A tyrosine, with an aspartate next to it, sits on a largely helical surface of the target, a DUF1843 domain-containing protein from a Hyphomicrobiales bacterium. The binder is a nanobody of 122 residues. Every structure and change in binding described here is computed by a model, and none is measured.

Target sequence: MPRAFDPETVKIIALAYDSAWHEIEAASAKPMSPAQRTKASAELTKHLLAAVEGGERDPDKLRLIALESMKTK

Starting nanobody: QVQLQESGGGSVQAGGSLKLSCAASGRTSGIRGMGWFRQAPGQDREFVATIFSYGMKLYADSVKGRFTISRDNAKNTGYLQMNSLKPEDTAVYYCAAIVTEEGDREDIEIYWGQGTQVTVSS

Computed backbone of the complex, before any changes:
């Protein structure tokens, strides 16, 4: 299915991503390497977009869904 | 509170390349992302690409692999490199800046450029 985002959805993604990433960095006991950052960012993006495509539009819920998904194996 | 100056549009033959620029001025400290939407006559504004804070990039499926978005943070300028252009890419391209209000992280707005015409002839 083609990926199509209206401007409101782009705003919601920006909010959710920024706050989730901030939490990931704040919780890290060790600084991530550039490769680790790239991988973690790609995983966060994947989970966020899956939730958005599933219909979730609340930025706080999106943040929580994405963070929980990154904690699972 | 944020002004956007777009440049780089024009006409090109199919298969050609163009590079769009979008320079932000004003209250740029709140910019969380920059990107492009496009609008062909008789259609709604369509998402093209966005680059967010910390480097996350999103592309519409129709442009993935052909367009590359980037940002020069020191210049508060976003760039859209458009390669392998097709007649279907013909549209007015609007730069968008995703901005939060200082002191209210949930108050987010999109500021739009005036648009630049891209025309791809077969």
């Amino acid at each position: 299915m083609p990926r199509a985002f209206d401007p409101e959805t782009v705003k919601i993604i920006a909010l959710a991503y920024d706050s989730a990433w901030h939490e990931i960095e704040a919780a890290s006991a060790k600084p991530m390497s550039p490769a680790q950052r790239t991988k973690a960012s790609a995983e966060l993006t994947k989970h966020l977009l899956a939730a958005v495509e599933g219909g979730e539009r609340d930025p706080d819920k999106l943040r929580l869904i994405a963070l929980e998904s990154m904690k699972t194996k | 509170q944020v002004q956007l100056q777009e440049s780089g549009g024009g006409s090109v033959q199919a298969g050609g390349s163009l590079k769009l620029s979008c320079a932000a001025s004003g209250r740029t400290s709140g910019i969380r992302g920059m990107g492009w939407f496009r609008q062909a006559p008789g259609q709604d504004r369509e998402f093209v690409a966005t680059i967010f804070s910390y480097g996350m990039k999103l592309y519409a499926d129709s442009v993935k692999g052909r367009f590359t978005i980037s940002r020069d943070n020191a210049k508060n300028t976003g760039y859209l490199q458009m390669n392998s252009l097709k007649p279907e890419d013909t549209a007015v391209y609007y730069c968008a800046a995703i901005v939060t209000e200082e002191g209210d992280r949930e108050d987010i707005e999109i500021y739009w450029g005036q648009g630049t015409q891209v025309t791809v002839s077969s």

Numbering is sequential along each chain, not by an antibody scheme. Each step makes substitutions in the parent sequence, the best design so far, and is compared with it. Substituted residues always belong to the binder.

## Step 1: Positions 109 and 110

Would E109→L with I110→V, both in CDR3, make a stronger or a weaker candidate?

Result: Weaker, the prediction suggests. In the parent, I110 packs against target P7 and K11, while E109 only grazes K11. The variant has no reliable pose. The shorter valine may fill the space less well, but either substitution could be responsible.

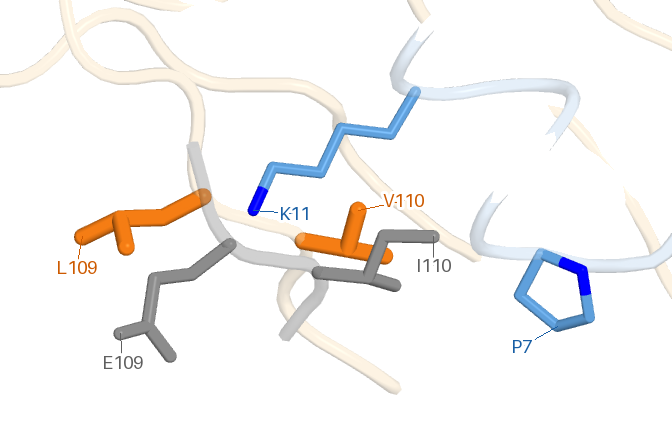
E109→L and I110→V near target P7 and K11, with old side chains in gray, new ones in orange and target residues in blue. Each close-up shows one of several predicted models, with close polar atoms joined by dashes; the text goes by what most predictions agree on, which may be fewer bonds.

## Step 2: Position 108

Imagine a binder that differs from the parent sequence only by I108→V. How would its predicted affinity compare?

Result: Roughly unchanged, so the parent stays. Like isoleucine, this CDR3 valine lies against target K11 and L15, and it adds a backbone hydrogen bond to K11. The extra methyl group of isoleucine appears dispensable.

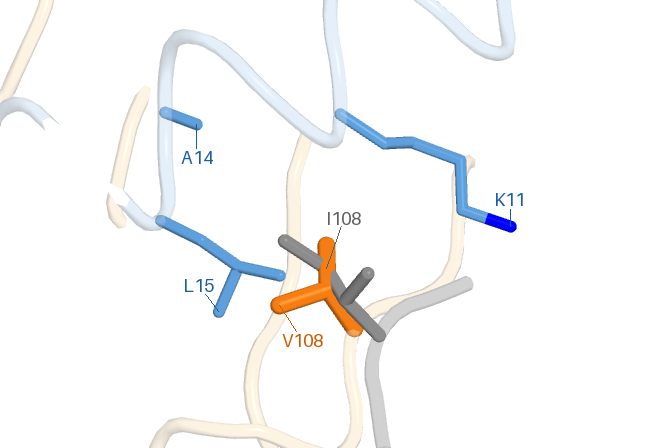
I108→V beside target K11, A14 and L15.

## Step 3: Positions 53 and 108

Would S53→T in CDR2, together with I108→T, make the binder better?

Result: Probably not; predicted binding looks unchanged. S53 brushes target D18, and T53 has no consistent partner. T108 behaves like valine, packing on target K11 and L15 with a backbone hydrogen bond to K11. Binder T50 also settles against target V10, and binder R105 pairs with target D60, without net benefit.

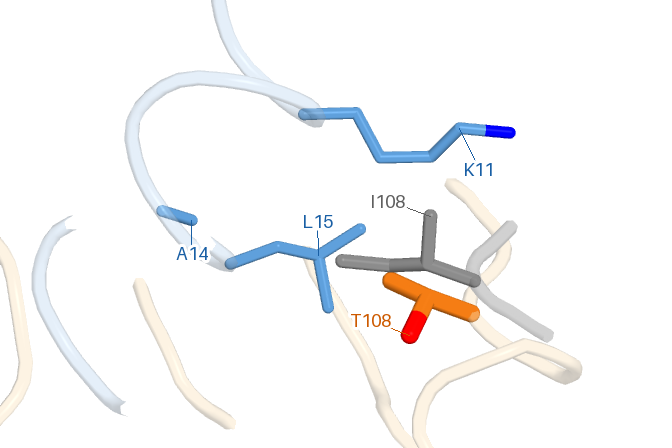
I108→T beside target K11, A14 and L15.

## Step 4: Positions 58 and 59

Is the binder predicted to bind better or worse after L58→T and Y59→L in CDR2?

Result: Far worse, apparently. L58 covers the nonpolar target residues I13 and L49, whereas Y59 hardly reaches target R3. The model cannot place the variant with confidence. A small, polar threonine plausibly suits that greasy patch poorly, though losing Y59 could also unsettle the nanobody itself.

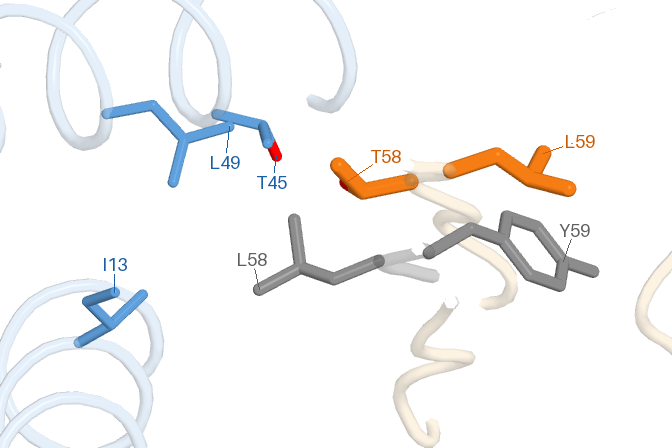
L58→T and Y59→L, shown with target I13, T45 and L49.

## Step 5: Positions 50 and 108

Would T50→I in CDR2 with I108→D make a stronger or a weaker candidate?

Result: Neither; it seems equivalent in the model. I50 packs on target V10, which threonine scarcely reaches. D108 gives up the packing on target K11 and L15 but makes the backbone hydrogen bond to K11. Binder R32, Y54 and I98 gain contact with target A14, H22 and K11, respectively. Gains and losses may cancel, and the parent stays.

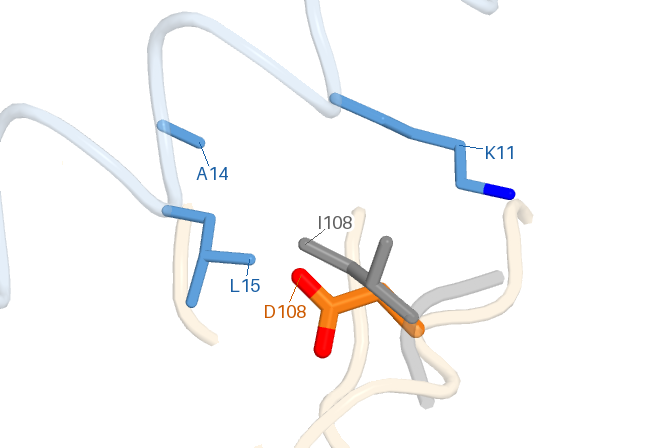
I108→D beside target K11, A14 and L15.

## Step 6: Positions 54 and 56

Imagine the parent sequence with Y54→T and M56→L in CDR2. How would its predicted affinity compare?

Result: Lower than the parent's. Y54 rests against target W21, while the smaller T54 touches target Y17 instead. L56 keeps methionine's partners, target Y17 and T45. The lost aromatic contact is a possible cause, but leucine's different shape may matter too.

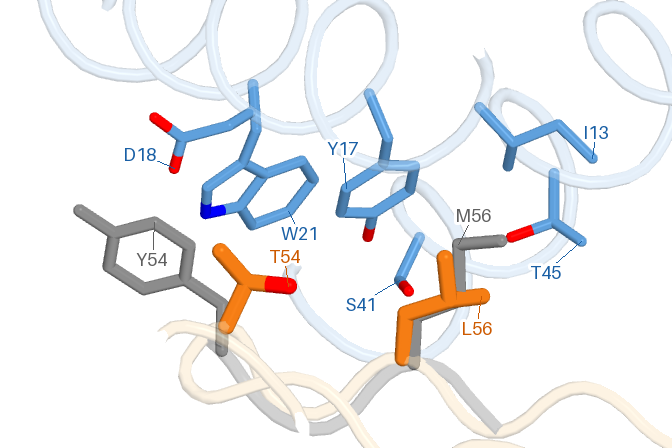
Y54→T and M56→L among target Y17, W21 and T45.

## Step 7: Positions 52 and 58

Would F52→R with L58→P, both in CDR2, make the binder better?

Result: Probably not; predicted binding looks far worse. In the parent, F52 sits on target A14 and L58 on target I13 and L49. No dependable pose emerges for the variant. Arginine brings a charge to a nonpolar surface and proline can distort a strand, so either could do the damage.

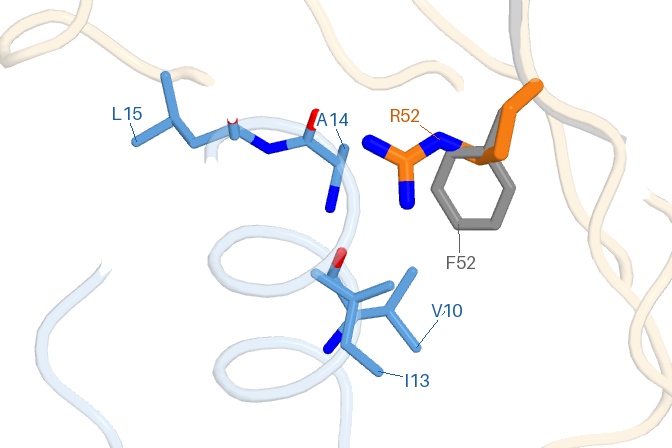
F52→R near target V10, I13, A14 and L15, with the variant laid onto the earlier design's pose.

## Step 8: Position 32

Is the binder predicted to bind better or worse after R32→Y in CDR1?

Result: Worse, apparently. R32 forms a salt bridge with target D18, and with tyrosine the binder's placement becomes uncertain. Since this substitution comes alone, it points to the arginine, most likely because a neutral ring cannot replace its charge pairing.

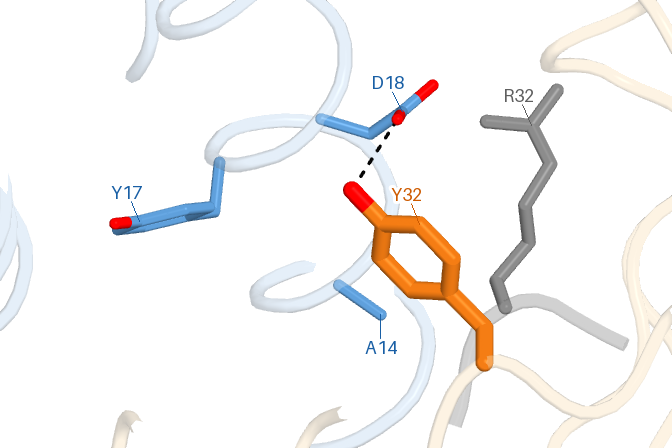
R32→Y near target A14, Y17 and D18.

## Step 9: Positions 52 and 98

Would F52→Y with I98→R in CDR3 make a stronger or a weaker candidate?

Result: Much weaker, by prediction. F52 and I98 cover target A14 and V10, and the variant finds no convincing pose. Both substitutions bring polar groups to nonpolar residues, where they may lack hydrogen-bonding partners. Their separate effects are unknown.

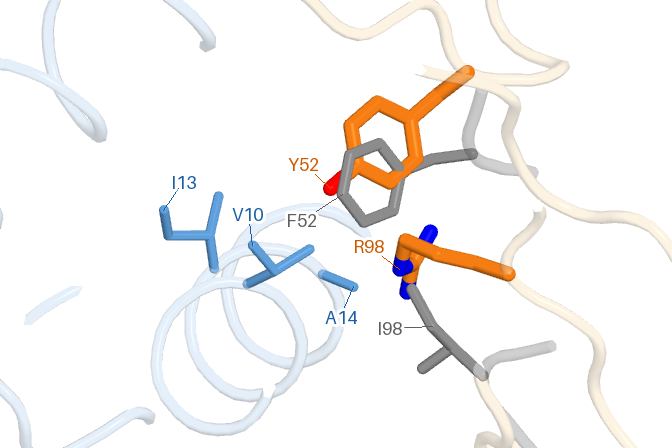
F52→Y and I98→R near target V10, I13 and A14.

## Step 10: Positions 32 and 54

Imagine a version carrying R32→Q and Y54→N. How would its predicted affinity compare?

Result: Lower than the parent's. The substitutions remove the charge that pairs with target D18 and the ring that meets target W21, and the pose is unresolved. This agrees with steps 6 and 8 without showing which loss costs more.

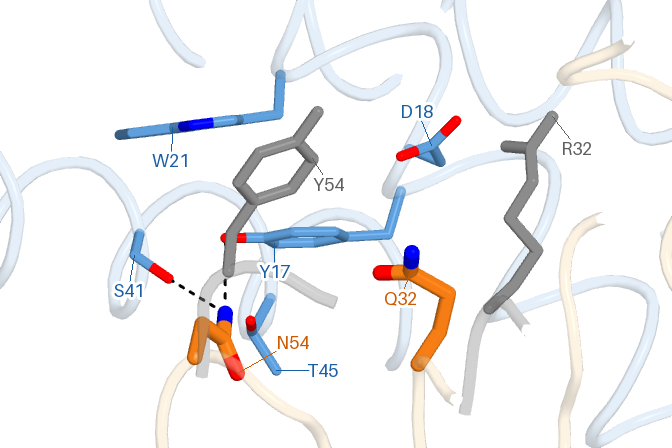
R32→Q and Y54→N near target Y17, D18 and W21.

## Step 11: Positions 55 and 106

Would G55→E in CDR2 with E106→S in CDR3 make the binder better?

Result: Probably, yes, according to the model. Neither position explains this directly: 55 has no stable contact before or after, and 106 only skims target L15 in both. The gains are elsewhere. Binder F52 packs on target Y17, binder S53 makes a backbone hydrogen bond to Y17, and binder Y54 hydrogen-bonds to target E25. CDR2 may sit more favorably, though neither substitution can be credited alone. Both enter the parent sequence.

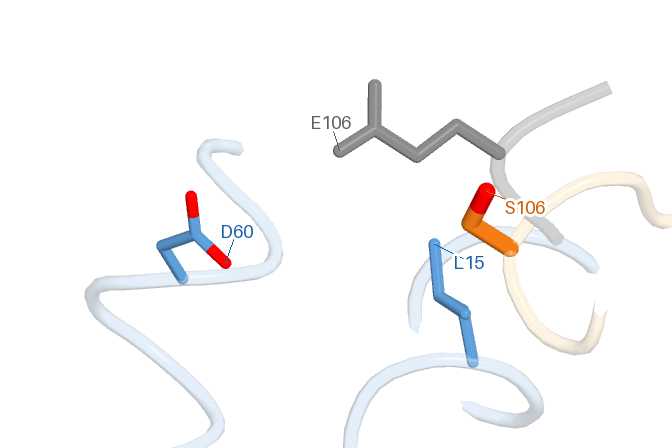
E106→S near target L15 and D60.

## Step 12: Position 56

Is the binder predicted to bind better or worse after M56→F?

Result: Better. Methionine touches target Y17 and T45; phenylalanine keeps these and also reaches target I13 and L49. Its broad, nonpolar ring seems to fill the groove between the target's helices more completely. F56 joins the parent sequence.

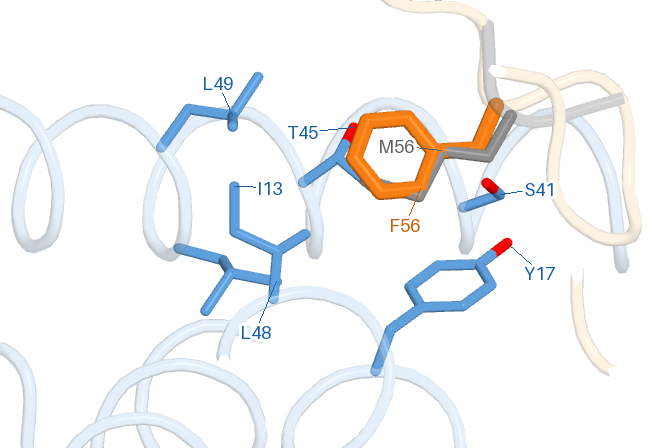
M56→F among target I13, Y17, T45 and L49.

## Step 13: Positions 56 and 106

Would F56→Y with S106→R make a stronger or a weaker candidate?

Result: Far weaker, the model suggests. Y56 keeps target T45 but loses I13, Y17 and L49. R106 packs on target L15 and forms a salt bridge with target D60, yet binder R32 loses target D18, and binder S53 loses its bond to Y17. The hydroxyl may fit the nonpolar groove badly, or the arginine may pull the binder out of position.

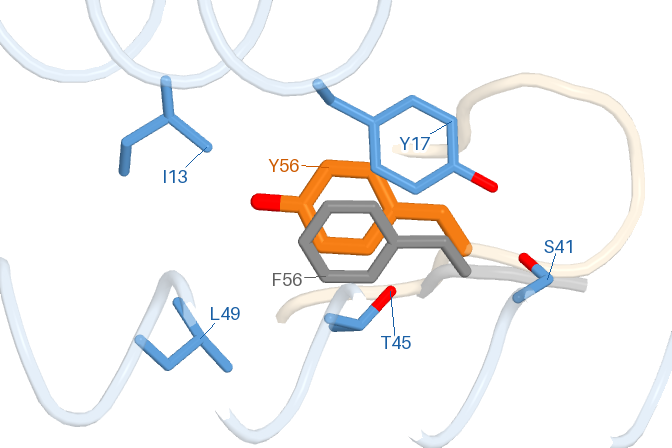
F56→Y among target I13, Y17, T45 and L49.

## Step 14: Position 105

Imagine a binder that differs from the parent sequence only by R105→P in CDR3. How would its predicted affinity compare?

Result: Lower than the parent's. In the current parent, R105 forms a salt bridge with target D18 and lies against target H22. Proline does neither and merely brushes target L15. Binder F52 gains target I13, evidently too little to offset the lost charge pair and any strain on the loop.

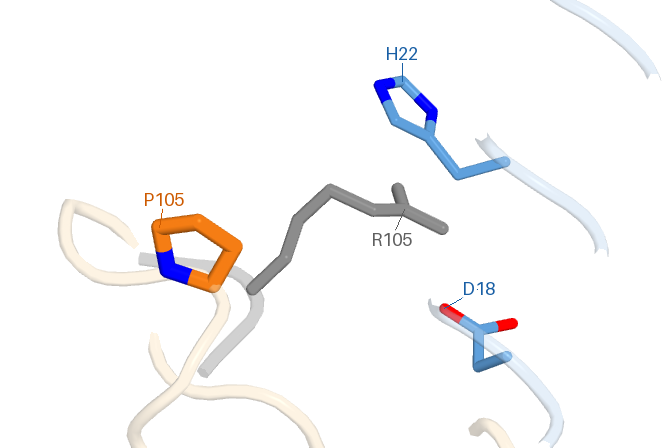
R105→P near target D18 and H22.

## Step 15: Position 55

Would E55→Y make the binder better?

Result: Probably not; predicted binding looks worse. E55 just grazes target T38, while Y55 packs on target R37 and T38 and makes a backbone hydrogen bond to target S41. Binder I108 also gains a backbone bond to target K11. However, binder F52 and S53 lose their contacts with target Y17, and binder Y54 leaves target W21. The new ring seems to win its contacts at its neighbors' expense.

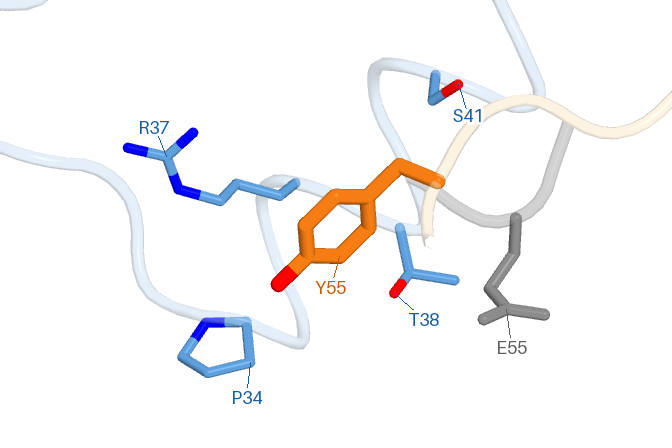
E55→Y near target P34, R37, T38 and S41.

## Step 16: Positions 100 and 110

Is the binder predicted to bind better or worse after T100→R and I110→K in CDR3?

Result: Far worse, apparently. T100 hardly touches target D18; R100 forms a salt bridge with it and hydrogen-bonds to target S19. Meanwhile binder R105 loses D18 and H22, so the arginines may be competing. K110 stays on target P7 and bonds to its backbone, but loses target K11, perhaps through charge repulsion. Binder I98 gains target A14, and binder F37 loses target D6. Either substitution could drive the decline.

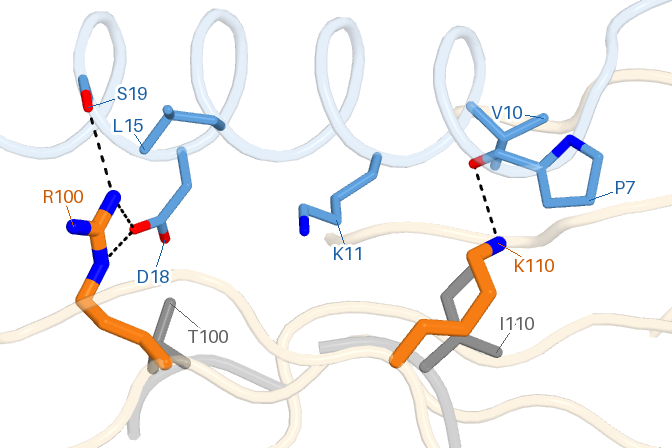
T100→R and I110→K near target P7, K11, D18 and S19.

## Step 17: Positions 55 and 105

Would E55→Y with R105→P make a stronger or a weaker candidate?

Result: Weaker, it seems from the prediction. Y55 packs on target P34, R37 and T38 and makes its backbone bond to S41, but the CDR2 contacts with target Y17 and W21 lost in step 15 go again. P105 also gives up target D18 and H22. Neither substitution rescues the other.

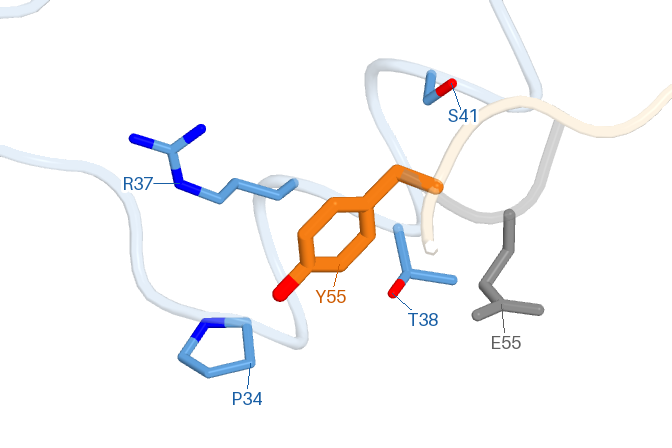
E55→Y beside target P34, R37, T38 and S41.

## Step 18: Position 108

Imagine the parent sequence with only I108→G. How would its predicted affinity compare?

Result: Lower than the parent's. I108 now packs on target K11, A14 and L15, whereas glycine offers only a backbone hydrogen bond to K11. Binder T50, F52 and Y54 gain packing on target V10, I13 and E25, respectively. The missing side chain may explain the drop, although aspartate also loses its packing in step 5 without a net cost, in an earlier parent and alongside T50→I.

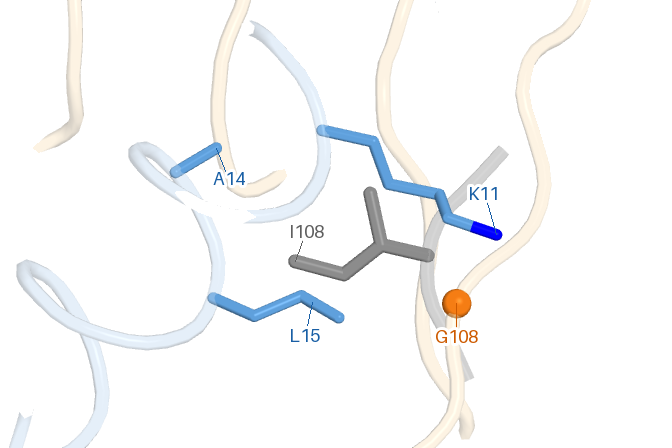
I108→G beside target K11, A14 and L15.

## Step 19: Positions 55 and 108

Would E55→Y together with I108→G make the binder better?

Result: Probably, yes; predicted binding improves, although each substitution alone lowers it. Y55 packs on target R37, T38 and S41, with the backbone bond to S41, and G108 trades its packing for the backbone bond to target K11. Binder Y54 loses target W21 and E25, and binder S53 loses its backbone bond to target Y17. This time, however, binder F52 keeps Y17 and adds target V10 and I13, and binder T50 also meets V10. Removing bulk at 108 may let the binder settle so that Y55 fits without displacing F52. Both substitutions are kept.

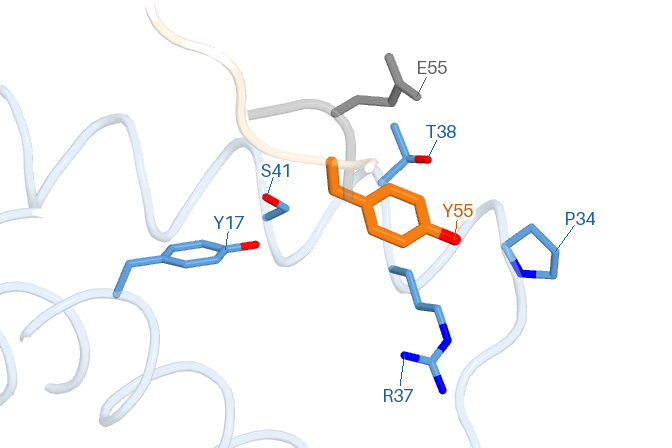
E55→Y with target Y17, P34, R37, T38 and S41.

## What this target wants

The best design is that of step 19, which differs from the start by G55→Y, M56→F, E106→S and I108→G. Its predicted binding is far better than the starting nanobody's, and its interface is modelled with confidence.

Final sequence: QVQLQESGGGSVQAGGSLKLSCAASGRTSGIRGMGWFRQAPGQDREFVATIFSYYFKLYADSVKGRFTISRDNAKNTGYLQMNSLKPEDTAVYYCAAIVTEEGDRSDGEIYWGQGTQVTVSS

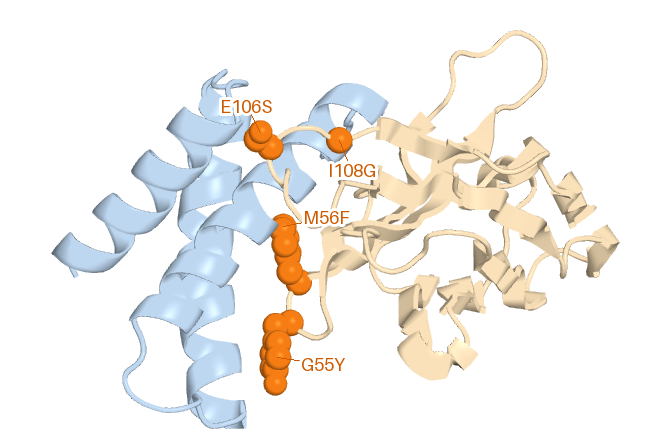
The final complex, with the target in pale blue, the binder in pale orange and side chains that differ from the start as orange spheres.

The predictions favor a nonpolar core in CDR2. Binder F52 covers target V10, I13, A14 and Y17, binder F56 fills the groove lined by I13, Y17, T45 and L49, and binder L58 meets target F5 and L49. Near the target's N-terminus, the hydrophobic binder residues F37, F47, I110 and W112 cover F5, P7 and V10, and binder D61 meets target P2 and R3. Of these, only I110 is varied.

Target D18 appears to want positive partners, supplied by binder R32 and R105; replacing either alone lowers predicted binding. Position 108 tolerates smaller side chains, but glycine there and tyrosine at 55 are favored only together.

The predictions argue against polar or charged residues at binder positions 52, 56, 58 and 98, against shrinking Y54 or replacing I110, and against crowding D18 with another arginine, though this evidence all comes from paired substitutions. They favor judging a new contact by what it displaces across the whole interface.